Mutations in a minibinder against Aurantiacibacter thymidylate synthase

The target was thymidylate synthase from Aurantiacibacter, possibly a single domain of it.

Target sequence: MTSVNIETKSKITKTDDCVETVVDEELVLMNIVSGVFYSLKDTGRRAWELLEGEQTFGALVDAMCSEYDVAEQTCRTELAKLIGDLEERSLVQVG

Starting minibinder sequence: SPEDLEAVASHVKSAKAIAEELVKQGRLSKAFKKRFNAGLEEILKMAEAGEYDEDIRAFLEAVKRNPSDTGIGVAPLTILAPKLYEDLKRELQ

Backbone model:
Amino acid sequence: MTSVNIETKSKITKTDDCVETVVDEELVLMNIVSGVFYSLKDTGRRAWELLEGEQTFGALVDAMCSEYDVAEQTCRTELAKLIGDLEERSLVQVG
Amino acid sequence: SPEDLEAVASHVKSAKAIAEELVKQGRLSKAFKKRFNAGLEEILKMAEAGEYDEDIRAFLEAVKRNPSDTGIGVAPLTILAPKLYEDLKRELQ
């Protein structure tokens, strides 16, 4: 567990160096600087789509819990893991 | 193997889709995209023929090392097609 927690008021911002498009219902992302491709599907894709403009972690959790019938703590845990993975790959910045 | 071919084919498909998006954004010329896609097709043809060169093998090893339950896959063009990636990076500057 490399990332312990993301605070509710932490701001999550997509990086400027990413290009995205949809292939076979998956969101394909390329970091132009690294040349590495990533794909997101299902809930991960939806979470990424909700990161428009400046978004706090708490707002993301609220939106995802509203769309999925999932307990808040489960939602927080899964989203913290996703955001940590995205940050490790330089796809988002956590402020 | 069928899994290995699918990994190459999937990455080629994704790379072509990214190139198309870059053309739509005005960041890549159609002429460059055509050459880029032709290079990707050559790699796919090699994999279809079972001709796995050093780059394809390194790519497949990288894919196997980094499966993800979160839905994030790692498909490094820098490994599968280093010359194509360098050409793309230069064109985007």

Every structure and effect reported here was computed, not measured.

Each trial was compared with the reference, the best design up to that point, initially the starting sequence. Trial 1 examined L77->R, at a binder loop leucine that lay against target F37. Predicted binding was essentially unaffected, and the mutation was not kept. The arginine still touched F37, paired with its backbone and hydrogen-bonded to target S39. However, the pose shifted and binder Y85 lost contacts with target M30, V33 and G35, so gains and losses may have cancelled.

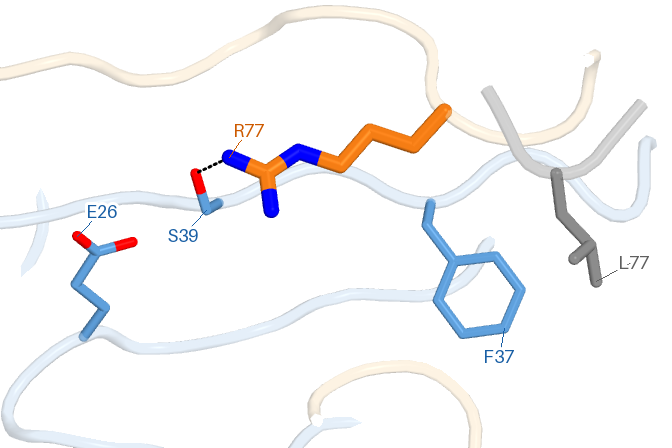
L77->R near target E26, F37 and S39, with the old binder laid onto the new pose (old side chain gray, new one orange, target residues blue). The close-ups each come from a single predicted structure, whose polar contacts are dashed; the description keeps to bonds found in a majority of the models.

Trial 2 made I18->T in the binder's first helix, where the isoleucine contacted target V19, T21, V28, M30 and F37. The mutation appeared unfavorable to predicted binding and was discarded. Threonine no longer reached T21 or V28. A smaller, more polar side chain probably covered this largely hydrophobic patch less well.

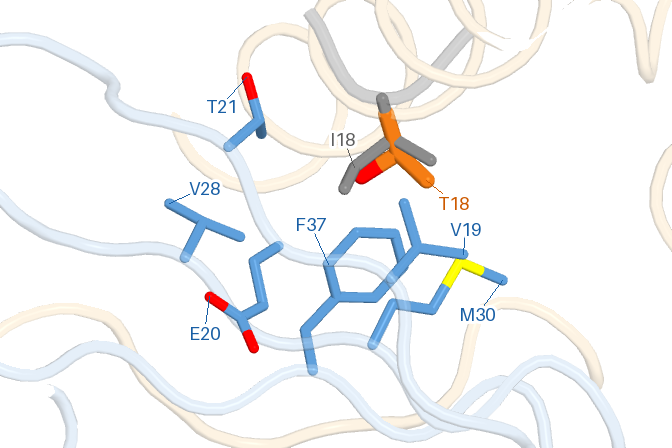
I18->T with target V19, E20, T21, V28, M30 and F37.

Trial 3 introduced G73->V in the binder's short strand, where the glycine only grazed target F37, Y38 and S39. Predicted binding got better, and the variant became the reference. V73 formed a backbone hydrogen bond with S39, and binder T70 gained contact with target L82. The benefit may have come from how the strand and adjoining loop settled, since the valine side chain had no evident partner.

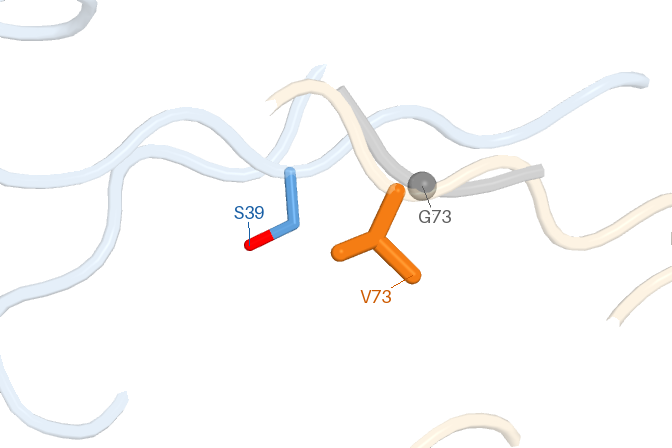
G73->V with target S39.

Trial 4 tested E21->R, at a first-helix glutamate resting on target V19 and T21. According to the model, it decreased binding, and it was dropped. Arginine kept V19 but lost T21, while binder I72 lost contact with target L86. These packing losses may account for the decline, as no contact pointed to a role for the reversed charge.

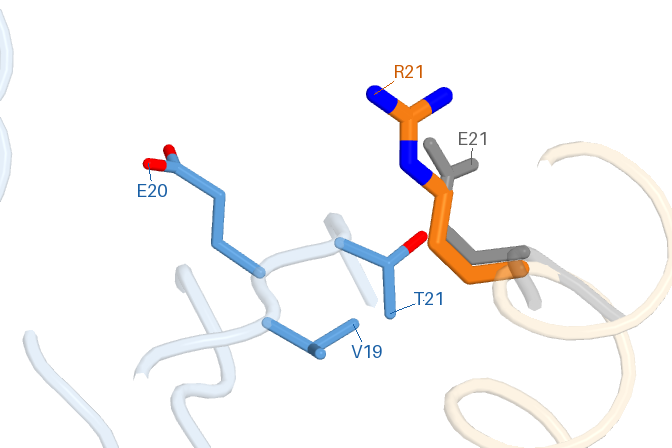
E21->R with target V19, E20 and T21.

Trial 5 combined A17->K, G71->E and I72->N. Binder A17, in the first helix, was only marginally in contact with target T21 and V23, as was loop residue G71 with target S39, L40 and K41. The neighboring I72 nestled against target Y38, L40, L82, D85 and L86. For predicted binding the combination was detrimental, and it was rejected. K17 reached V23 and E71 reached K41, but N72 retained only Y38, and binder T70 lost its contacts with target K81, L82 and D85. Putting a polar amide among leucines was a plausible cause, although the trial did not separate the mutations.

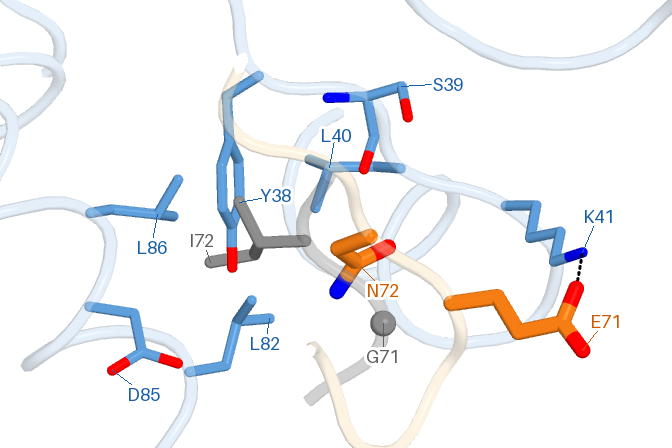
I72->N and G71->E with target Y38, S39, L40, K41, L82, D85 and L86.

Trial 6 made L22->R, at a first-helix leucine touching target V19. Once it was introduced, the predicted interaction weakened sharply, and the reference stood. The variant could not be placed reliably on the target, so its contacts were unknown. A long, charged side chain may have been hard to accommodate at this nonpolar contact.

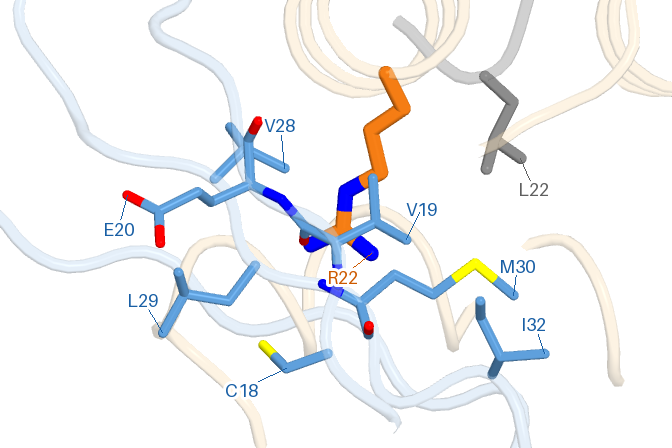
L22->R, with the variant laid onto the earlier design's pose, near target C18, V19, E20, V28, L29, M30 and I32.

Trial 7 examined H11->N, at a first-helix histidine that leaned on target F37. Predicted binding was diminished, and the mutation was not kept. Asparagine hardly reached F37, suggesting that a short polar side chain left the aromatic ring poorly covered.

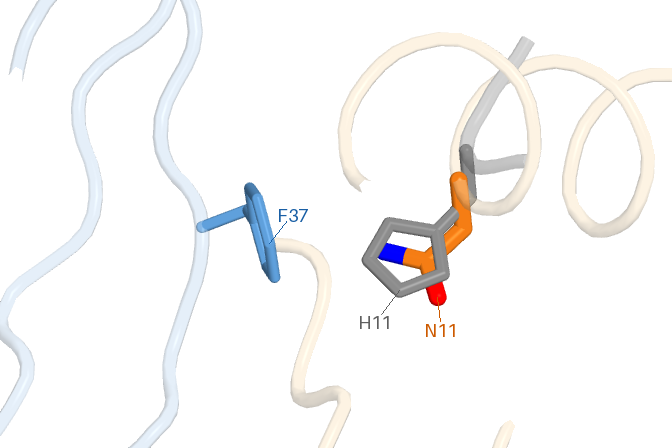
H11->N with target F37.

Trial 8 replaced the same F37-contacting histidine through H11->L. This appeared favorable to predicted binding, and the variant became the reference. Leucine kept the contact with target F37 and probably offered the ring a better nonpolar partner than either histidine or asparagine.

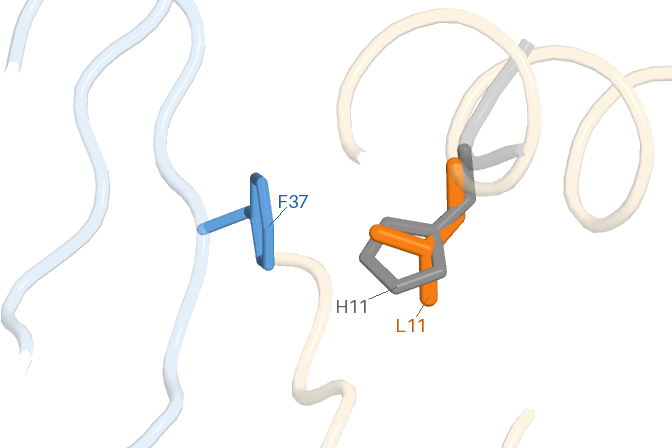
H11->L with target F37.

Trial 9 combined S14->A, V73->G and T78->N. Binder S14, in the first helix, touched target V28 and F37, and V73 paired with the backbone of target S39. Loop residue T78 lay against target G35 and hydrogen-bonded to its backbone. Predicted binding got better, and all three mutations were carried forward. A14 and G73 preserved their predecessors' contacts, so the S39 bond did not require valine. N78 kept the G35 contacts and added a hydrogen bond to the backbone of target S34, while binder Y85 gained contact with S34 and a bond to the G35 backbone. Both the extra bonds and a nonpolar alanine beside V28 and F37 could have helped, but no mutation could be credited alone.

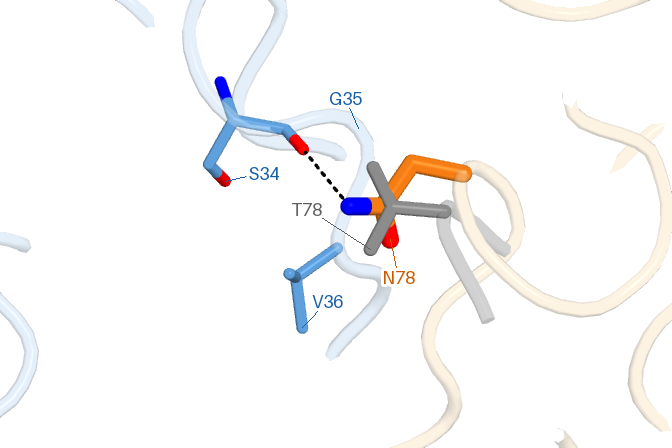
T78->N with target S34, G35 and V36.

Trial 10 tested K64->R in the binder's third helix, where the lysine had no stable contact with the target. According to the model, binding was essentially unaffected, and the reference was retained. The arginine also stayed clear of the target, as might be expected of a conservative exchange there. A new hydrogen bond between binder N66 and target R89 brought no evident benefit.

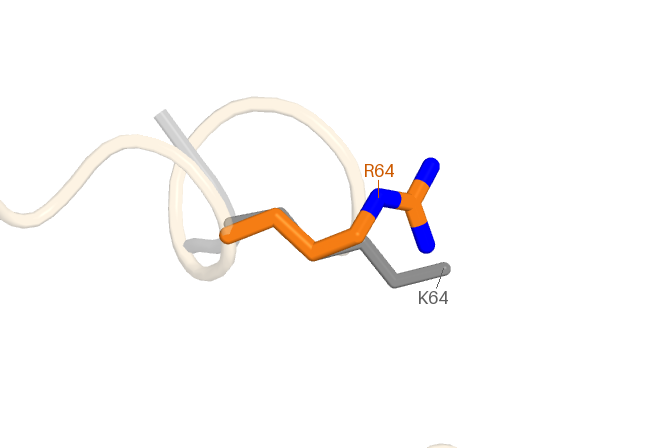
K64->R, with no target residue near enough to draw.

Trial 11 combined L11->F, A14->S and A31->E. Binder L11 touched target F37, A14 touched target V28 and F37, and A31, in the second helix, had no regular partner on the target. For predicted binding the set was detrimental, and it was discarded. F11 still met F37, S14 kept only V28, and E31 remained off the interface. Binder N78 lost its G35 contacts, and binder Y85 lost its bond to the backbone of that target residue. A bulkier ring at position 11 or a polar group at 14 may have disturbed the fit, but their effects were not isolated.

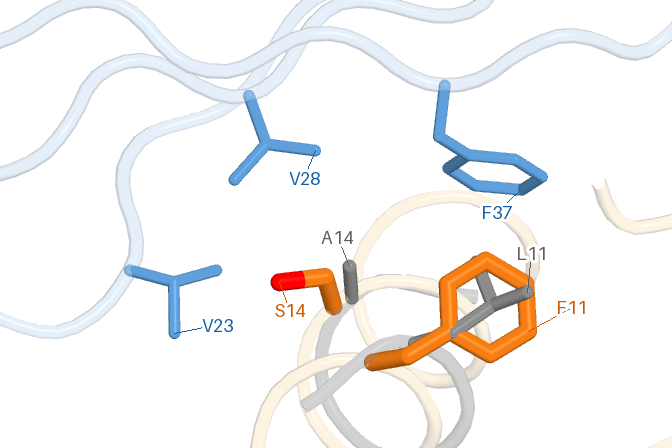
A14->S and L11->F with target V23, V28 and F37.

Trial 12 made M46->A, at a second-helix methionine that did not steadily touch the target. After its introduction, the predicted interaction persisted about as before, and the mutation was not adopted. Alanine made no contact either, consistent with a position that contributed little to the interface.

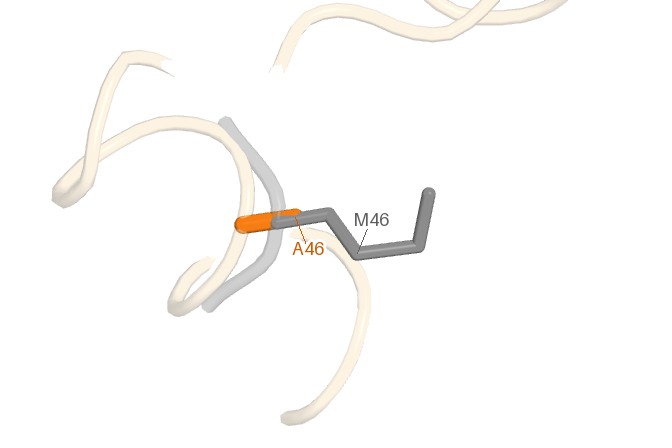
M46->A, with no target residue within drawing range.

Trial 13 examined P2->E at the start of the binder's first helix, where the proline had no lasting target contact. Predicted binding was practically unaffected, and the reference stayed. The glutamate likewise found no partner, so its charge probably mattered little there.

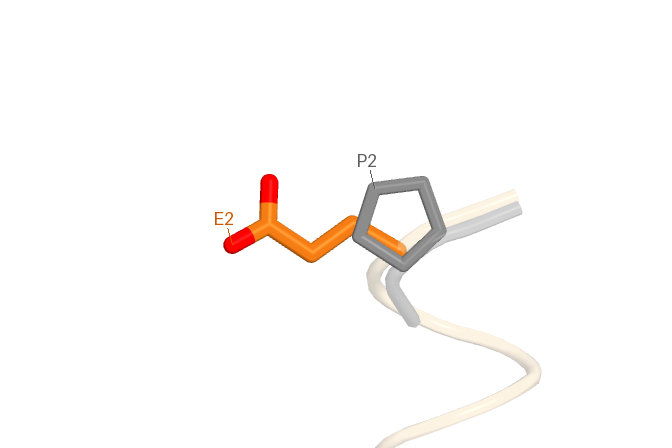
P2->E, with no target residue close enough to show.

Trial 14 made L11->W, again at the binder leucine against target F37. It appeared strongly unfavorable to predicted binding and was rejected. Tryptophan still touched F37, but contacts changed elsewhere. Binder I18 lost target E20, binder S68 lost its hydrogen bond to target D85, and binder T70 left target K81 and gained target S39. Binder V74 also reached target R89. The large indole probably forced the binder to sit differently, in keeping with a size limit at position 11.

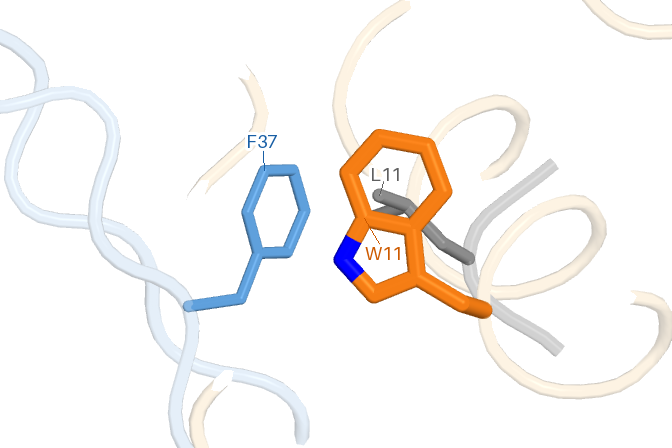
L11->W with target F37.

Trial 15 tested G73->S, at the strand glycine whose backbone bonded to target S39. Predicted binding stayed about where it was, and glycine was retained. Serine made the same bond. Glycine, valine and serine had thus all supported it, suggesting that the backbone mattered more than the side chain here.

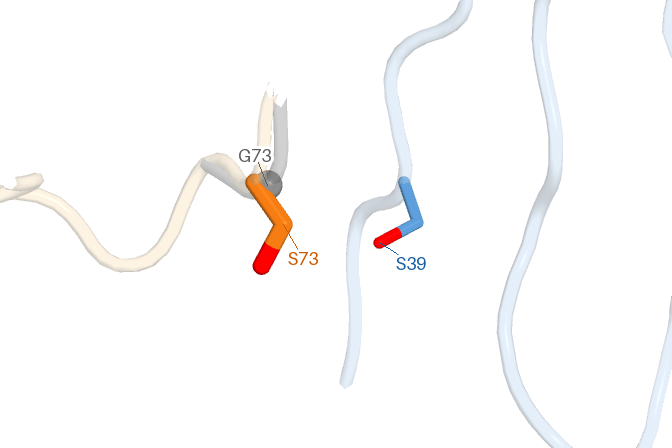
G73->S with target S39.

Trial 16 introduced I72->K, at the binder loop isoleucine seated against target Y38, L40, L82, D85 and L86. According to the model, it greatly decreased binding, and it was dropped. Lysine gave up all of that packing and made only a backbone hydrogen bond with target S39. Binder S68 and T70 lost their bonds to D85, and T70 no longer touched target K81. The mostly hydrophobic pocket probably could not accept a charged group, which also agreed with the contacts lost by asparagine in trial 5.

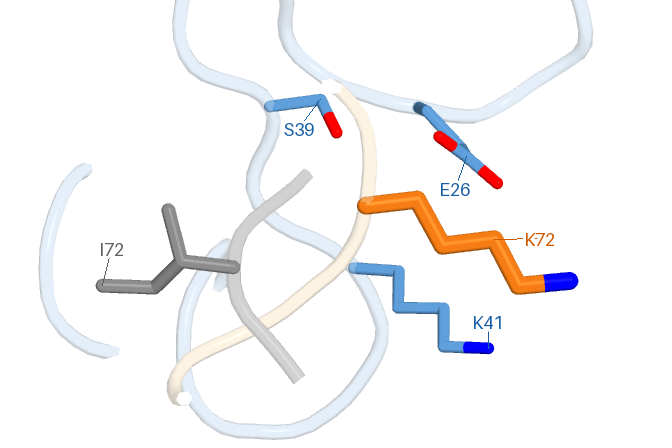
I72->K, with the old binder laid onto the new pose, near target E26, S39 and K41.

The best design overall came from trial 9 and differed from the start by H11->L, S14->A and T78->N, position 73 having returned to glycine. Its predicted binding was far better than that of the start, and its interface was modelled with confidence.

Final sequence: SPEDLEAVASLVKAAKAIAEELVKQGRLSKAFKKRFNAGLEEILKMAEAGEYDEDIRAFLEAVKRNPSDTGIGVAPLNILAPKLYEDLKRELQ

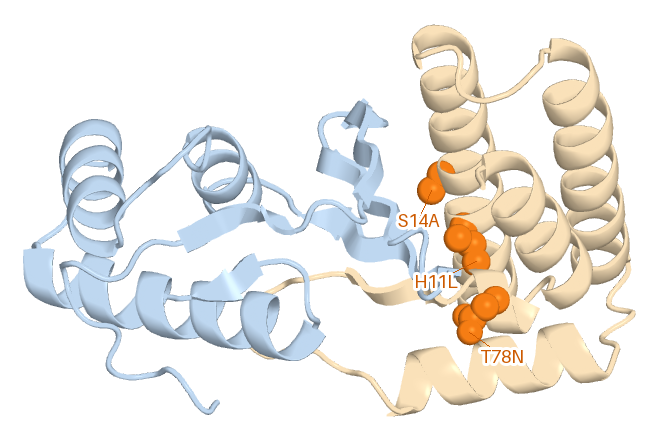
The final complex, with the target pale blue, the binder pale orange and side chains that differ from the start as orange spheres.

Overall, the predictions favored nonpolar coverage of target V19, V28, M30 and F37 by the binder's first helix. That meant isoleucine at 18, leucine at 22 and a medium-sized aliphatic residue, leucine, at 11. Glutamate was preferred to arginine at 21. They also favored isoleucine at binder position 72, in the pocket formed by target Y38, L40, L82 and L86, with binder S68 and T70 hydrogen-bonding to target D85 nearby.

Between these patches, the favored design paired the backbone of binder G73, A75, L77 and N78 with target S39, F37 and G35. Binder A14 and N78 were supported only as part of a combined change. Binder Y85, L88 and L92 covered the stretch from target M30 to G35 but were never varied. The predictions argued against polar or charged replacements at binder positions 18, 22 and 72, and against asparagine or a bulky aromatic at 11. The single changes away from the interface, at 2, 46 and 64, offered no predicted gain.